Scientist: The target is a PepSY domain-containing protein from Pseudomonadota, possibly just one domain of it: MMRTILLASVLVAASATFAFGDTPGPDWISKEALIKKLEGQGYSAIKAEADDGYWEGKAVKDGKIIEFNADPKTGEITKSEPDDGD

The starting design is an 81-residue minibinder: SMRKEVERLLKEALALVRKTLAMAQKKGLKLTAEKQKAIQLLFETDEGFKNGTMSYRRAIKILKKLVPILKRNVREVAAVQ

The two are predicted to dock like this:
């Protein structure tokens, strides 16, 4: 009981902490759930991919192209910048 | 060069998208799913070119088809009262 719970917790934490490249970790919010969450916040035309331990991508909000990072587990926006192009 | 052609087409396509978005925002319009998909394809192409996962020839082929669609999107949003 205790040993099984501890091993599962350690394995999940170790595996989920370091999702490298374009592969989401096992504890990450799914891409589908992330997109749905961001759509509820007024984002559209969302392109998201896993990169270097977070969700990264582009979307449209408030008439602008937005470049964003989002928390891998919760999908909360952690960085957001207009992609002004000029 | 093909790289310069991709850069030119991307610049044009992104400008068309920014124009569509600005007009839609001013008019309080939501873009249709079709228009959103065109914008998503542009984002995918832009990233594939910049990160080297898409050949220049492939990017040019996609962008030459996409630019007319984005021009139509501008006209359609401009025509809404």
């Amino acid at each position: 009981m205790m040993r099984t719970i501890l091993l599962a917790s350690v394995l999940v934490a170790a595996s989920a902490t370091f999702a490298f490249g374009d592969t989401p970790g096992p504890d990450w919010i799914s891409k589908e759930a992330l997109i749905k969450k961001l759509e509820g916040q007024g984002y559209s035309a969302i392109k998201a991919e896993a990169d270097d331990g977070y969700w990264e991508g582009k979307a449209v909000k408030d008439g602008k192209i937005i470049e964003f990072n989002a928390d891998p587990k919760t999908g909360e926006i952690t960085k957001s910048e207009p992609d002004d192009g000029d | 060069s093909m790289r310069k052609e991709v850069e030119r087409l991307l610049k044009e396509a992104l400008a068309l998208v920014r124009k569509t978005l600005a007009m839609a925002q001013k008019k309080g319009l939501k873009l249709t799913a079709e228009k959103q998909k065109a914008i998503q394809l542009l984002f995918e192409t832009d990233e594939g070119f910049k990160n080297g996962t898409m050949s220049y020839r492939r990017a040019i082929k996609i962008l030459k088809k996409l630019v007319p669609i984005l021009k139509r999107n501008v006209r359609e949003v401009a025509a809404v009262q």

Where do they meet?

Colleague: The site spans the target's strand residues K47, E49, K58, A59, V60, K64 and I65, and its loops at S44 to I46, D62 to G63 and D83 to G85. The binder's first helix lies along the target's V60 to I65 stretch and reaches D83, while its second helix covers the region around target A45, K47 and K58. All structures and binding effects here are computed predictions, not measurements.

Scientist: Each change is made to the best design so far, the parent sequence. In the first helix, binder R18 forms a salt bridge with target D83, hydrogen-bonds to its backbone and rests against D84. How would you characterise the effect of R18K?

Colleague: Predicted binding is essentially unaltered, and the parent sequence stays. The lysine leaves that loop for target I65. Binder Q36 gains a hydrogen bond to the target's A45 backbone, while binder V17 and L21 lose contact with target I65 and K64, respectively. The arginine's links seem dispensable, or else the new contacts offset their loss.

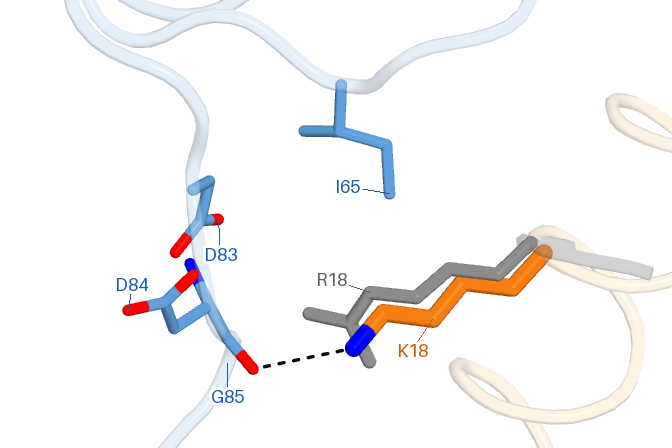
R18K beside target I65, D83, D84 and G85, with the old side chain gray, the new one orange and target residues blue. Only one of the repeated predictions is pictured each time, with dashes for its possible hydrogen bonds; some don't hold up in repeat predictions, and the text doesn't count them.

Scientist: In the second helix, binder Q40 lies against target A45 and hydrogen-bonds to the I46 backbone. What does Q40G do to the strength of the complex?

Colleague: Nothing notable is predicted, so it is not kept. Glycine only grazes target A45 and K47. The glutamine may contribute little because its hydrogen bond largely replaces one with water.

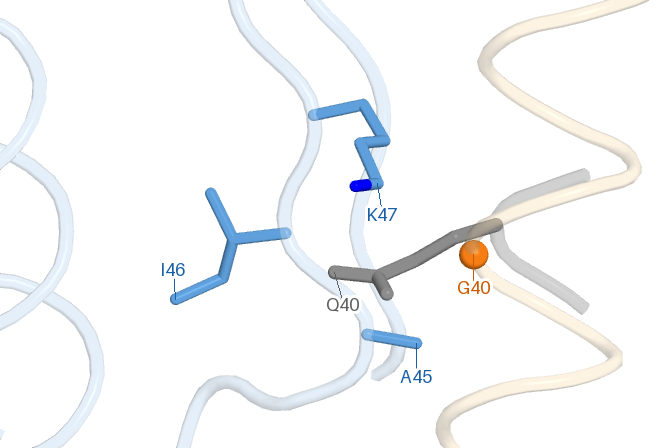
Q40G with target A45, I46 and K47.

Scientist: Binder Q36, a turn earlier, just brushes target S44 and A45. Should Q36S be considered a downgrade?

Colleague: No, it is predicted to be a lateral move, and Q36 stays. Serine settles against target A45, and binder E47 is no longer close to the like charge of target E49. Neither difference appears to count for much in this design.

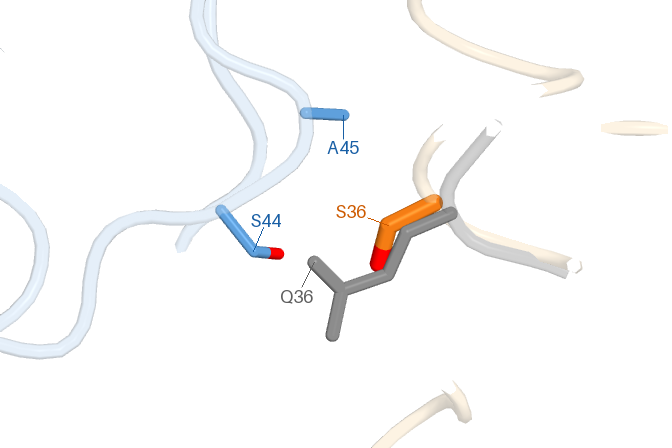
Q36S with target S44 and A45.

Scientist: Binder D46, also in the second helix, makes a salt bridge with target K58. Would D46S disrupt binding?

Colleague: No, modelled binding looks undisturbed, and the parent sequence stands. Serine hardly reaches K58, while binder Q36 picks up the hydrogen bond to the target's A45 backbone. Pairing charges means stripping water from both, which may leave this bridge with little net value.

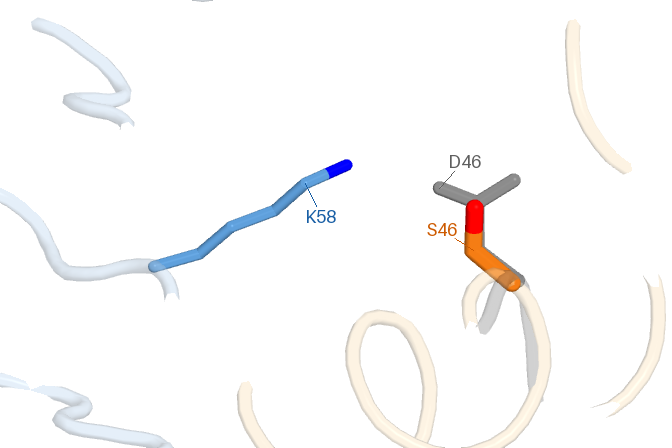
D46S with target K58.

Scientist: Binder F43, in the second helix, sits against target K47, K58, A59 and I65. How does F43L affect binding?

Colleague: Predicted binding suffers badly, so F43 stays. The variant has no reliable placement on the target, leaving no new contacts to describe. Lysine side chains have greasy stems, and together with alanine and isoleucine these probably form a bed that a broad ring covers better than leucine can.

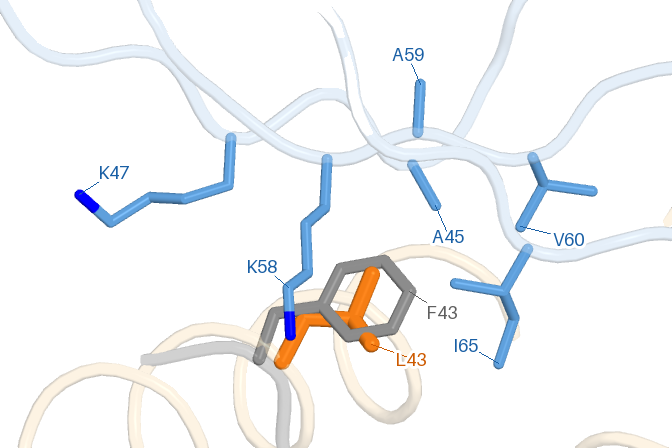
F43L with target residues including K47, K58, A59 and I65.

Scientist: Binder A22, in the first helix, has only a glancing contact with target G63. What does A22D do to the complex?

Colleague: Its predicted strength hardly moves, and the change is left behind. Aspartate likewise skims G63, and binder L21 loses contact with target K64. This position is probably peripheral enough for a charge to remain in water.

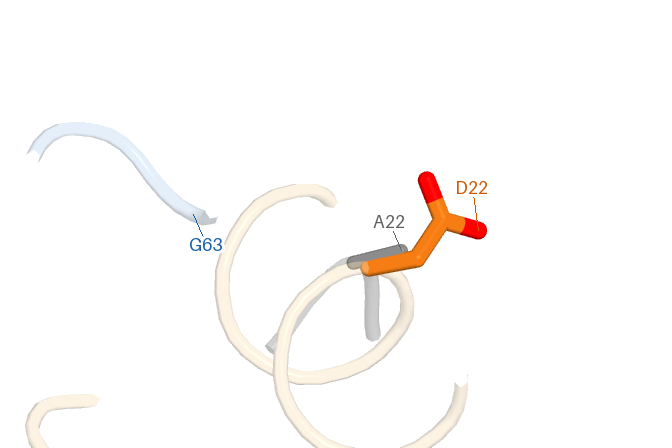
A22D with target G63.

Scientist: Back at binder F43, with its ring against target K47, K58, A59 and I65, is F43Y a downgrade?

Colleague: Yes, a severe one in the prediction, and it is dropped. No dependable bound arrangement emerges. Tyrosine adds only a hydroxyl, so aromatic character alone seems insufficient. The hydroxyl may lack room, or be buried without a partner.

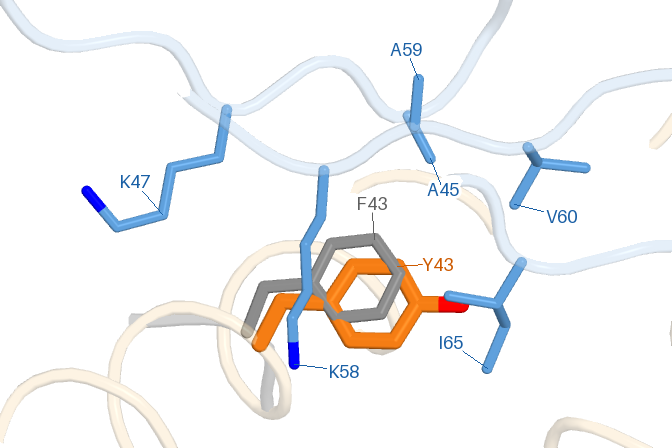
F43Y laid onto the parent's pose, near target K47, K58, A59 and I65.

Scientist: Binder L21, in the first helix, nestles against target V60, G63 and K64. Would L21N disrupt binding?

Colleague: Yes, binding is predicted to weaken, so leucine remains. Asparagine still meets V60 and G63 but loses K64, although binder Q36 gains its hydrogen bond to the target's A45 backbone. A polar amide is probably a poor partner for the nonpolar side chain of V60.

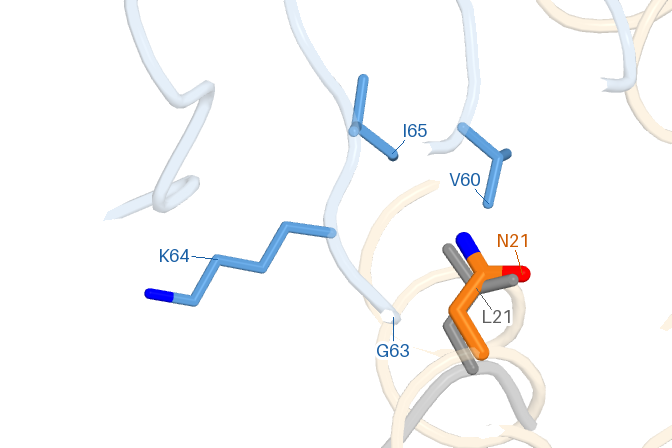
L21N with target V60, G63, K64 and I65.

Scientist: F43D puts aspartate where the binder's ring meets target K47, K58, A59 and I65. What is the effect?

Colleague: Predicted binding falls sharply, and the parent sequence is retained. The variant's position on the target is uncertain. Nearby lysines might seem to invite an acid, but their charges sit at the tips, and the surface beneath the ring is probably mostly hydrocarbon.

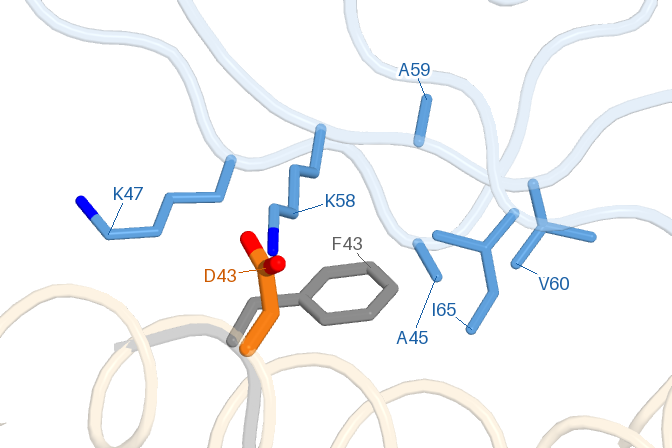
F43D laid onto the parent's pose, near target K47, K58, A59 and I65.

Scientist: Binder L14, in the first helix, only grazes target I65. What does L14F do to the strength of the complex?

Colleague: It is predicted to strengthen it, and L14F joins the parent sequence. The ring lies against both K58 and I65 of the target, while binder D46 loses its salt bridge to K58. The larger side chain likely covers nonpolar surface that leucine scarcely reaches, and D46S already suggests that the bridge is cheap to give up.

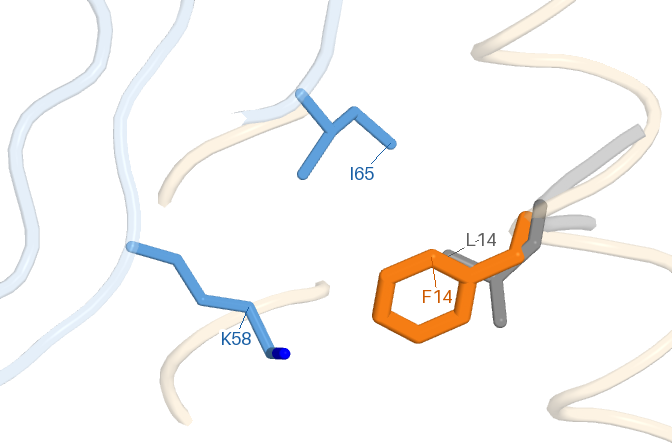
L14F with target K58 and I65.

Scientist: In this new parent sequence, binder L21 still contacts target V60, G63 and K64. Does L21R count as a downgrade?

Colleague: Yes, a large predicted one, and it is discarded. No trustworthy complex is modelled. Arginine is long and charged, so it may both crowd this spot and lose favourable contact with water.

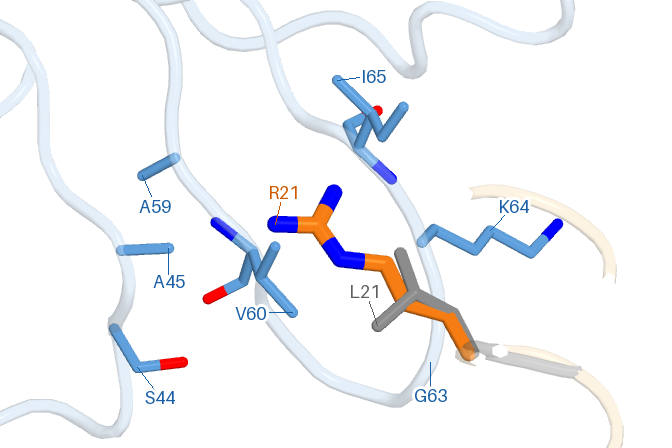
L21R laid onto the parent's pose, near target V60, G63, K64 and I65.

Scientist: Binder F43 now touches target A45 as well as K47, K58, A59 and I65. Would F43E disrupt binding?

Colleague: Yes, heavily, according to the prediction, so F43 stays. The binder cannot be placed with any certainty. Glutamate reaches farther than aspartate, but presumably has the same problem of putting charge where a nonpolar ring fits.

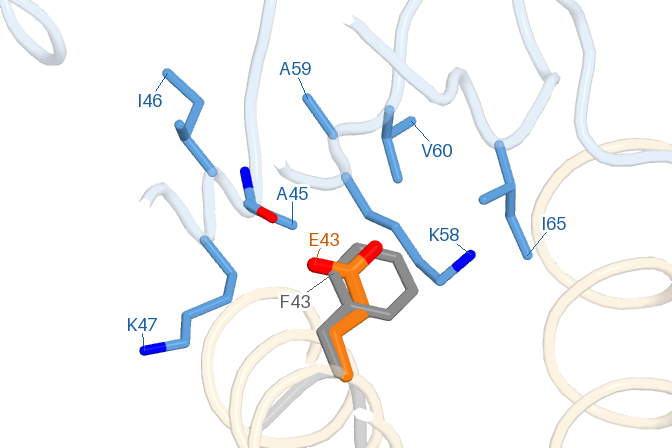
F43E laid onto the parent's pose, near target A45, K47, K58, A59 and I65.

Scientist: Binder F14 leans on target K58 and I65. How would you describe the effect of F14Q?

Colleague: Computed binding suffers, and F14 is kept. Glutamine makes no lasting contact with the target. Binder D46 regains its bridge to target K58, and binder Q36 hydrogen-bonds to the target's A45 backbone, but these polar links apparently cannot replace the ring's packing.

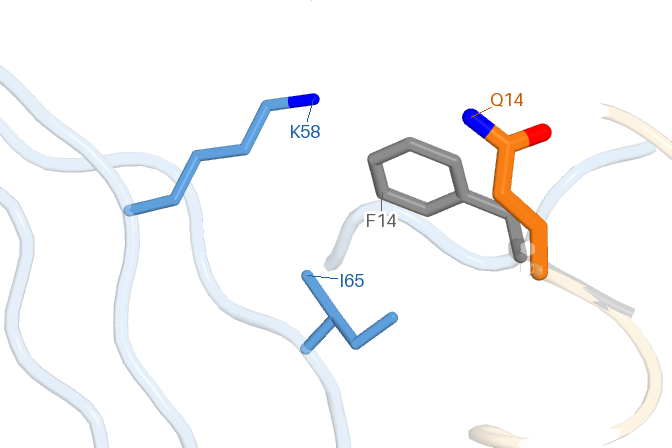
F14Q with target K58 and I65.

Scientist: F43M offers methionine in place of the binder ring that covers target A45, K47, K58, A59 and I65. What happens to the complex?

Colleague: It is predicted to be much weaker, so the change is not adopted. Its bound geometry is unresolved. Methionine is hydrophobic but slim and flexible, and taken with leucine it suggests that this patch needs a particular shape as well as greasiness.

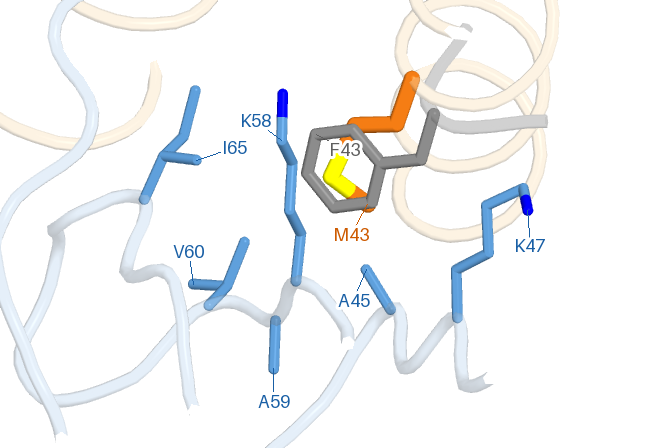
F43M with target residues including A45, K47, K58, A59 and I65.

Scientist: And is F43S, at that same patch of the target, a downgrade?

Colleague: Yes, the prediction is far worse, and the parent sequence holds. Again there is no reliable binding arrangement. Small, polar serine would probably leave most of the patch uncovered.

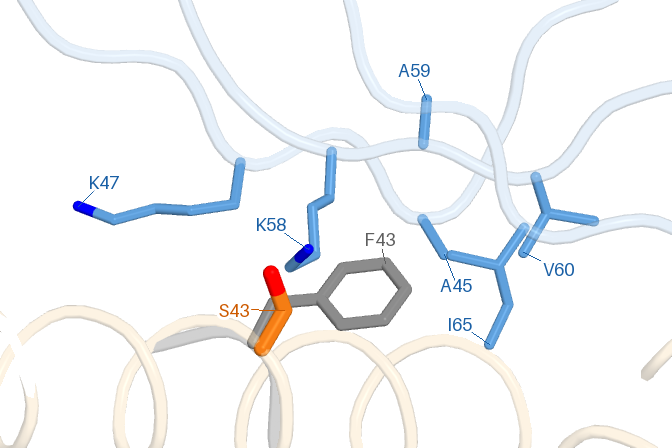
F43S laid onto the parent's pose, near target A45, K47, K58, A59 and I65.

Scientist: Binder E47, in the second helix, lies against target E49 in the starting design and only brushes it in the parent sequence. Would E47S disrupt binding?

Colleague: No, it enhances predicted binding, and it is carried forward with L14F. Serine hydrogen-bonds to target E49. The likely benefit is that an acid facing another acid becomes a small, neutral hydrogen-bond donor, though this design cannot separate the new bond from relief of repulsion.

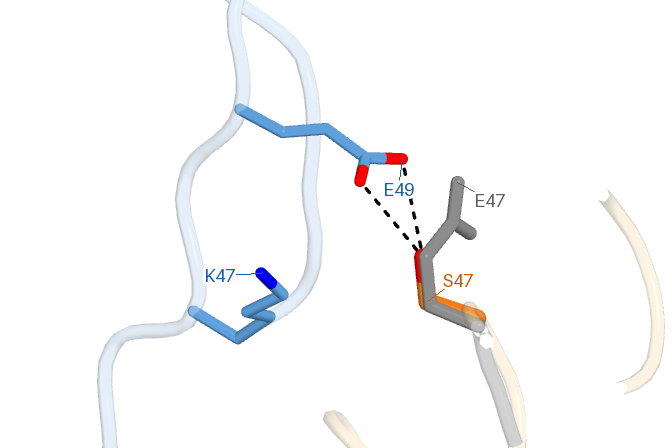
E47S with target K47 and E49.

Scientist: Binder Q25, in the first helix, rests on target D62 and G63 and hydrogen-bonds to the G63 backbone. What effect does Q25Y have?

Colleague: Expected binding is about the same, so Q25 stays. Tyrosine keeps contact with both loop residues without the hydrogen bond. That bond may be worth little, or the ring's surface may compensate.

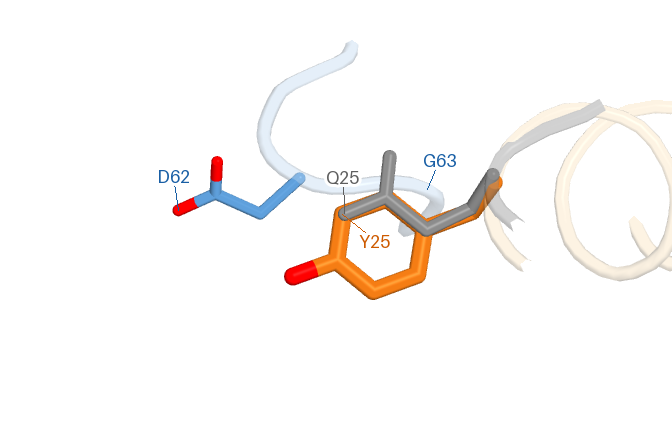
Q25Y with target D62 and G63.

Scientist: Binder F43 now contacts target V60 along with A45, K47, K58, A59 and I65. What does F43H do to the strength of the complex?

Colleague: It greatly weakens it in the prediction, and phenylalanine is retained. The variant finds no convincing seat on the target. Histidine's ring is flat, but smaller and more polar, which probably suits this surface poorly.

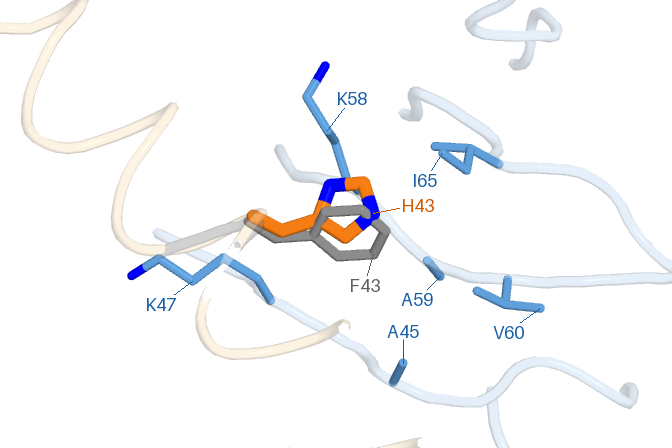
F43H laid onto the parent's pose, near target A45, K47, K58, A59, V60 and I65.

Scientist: Binder L21 remains against target V60, G63 and K64. Should L21V be considered a downgrade?

Colleague: No, it is a predicted upgrade, and it enters the parent sequence. Valine touches the same target residues. Elsewhere, binder R18 gains contact with target I65, and binder Q36 lies against target A45 and hydrogen-bonds to its backbone. Binder Q25 loses its hydrogen bond to target G63, and binder F43 loses target V60. A shorter side chain that is still nonpolar may let the helices settle better, but the contacts alone do not clearly explain the gain.

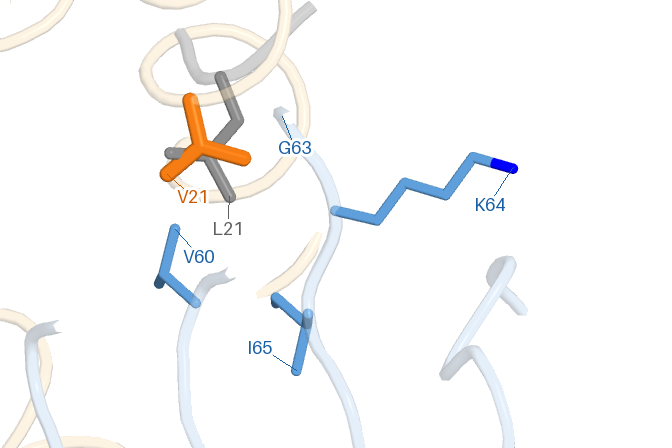
L21V with target V60, G63, K64 and I65.

Scientist: Which design is best overall?

Colleague: It is L14F/L21V/E47S, with a confidently modelled interface and far better predicted binding than the start: SMRKEVERLLKEAFALVRKTVAMAQKKGLKLTAEKQKAIQLLFETDSGFKNGTMSYRRAIKILKKLVPILKRNVREVAAVQ

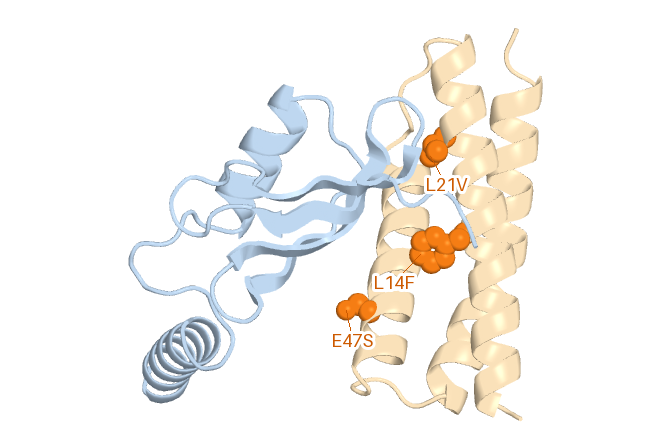
The whole final complex, with the target pale blue, the binder pale orange and the side chains of L14F/L21V/E47S as orange spheres.

Scientist: So what does this target want from a binder?

Colleague: The predictions favour a closely fitted nonpolar centre. Binder position 43 needs phenylalanine against target K47, K58, A59 and I65, since leucine, methionine, tyrosine, histidine, serine and both acids all fare far worse. Another phenylalanine at binder position 14, reaching target K58 and I65, is preferred to leucine or glutamine. Binder position 21 favours compact, nonpolar valine beside target V60, with asparagine worse than leucine and arginine much worse. At binder position 47, serine suits target E49 better than a like charge does.

The binder's positions 18, 22, 25, 36, 40 and 46 each tolerate the one change tried, even where it removes a salt bridge or hydrogen bond. What the predictions disfavour is polarity or charge at binder positions 14, 21 and 43, including acids at 43, however inviting the target's neighbouring lysines look.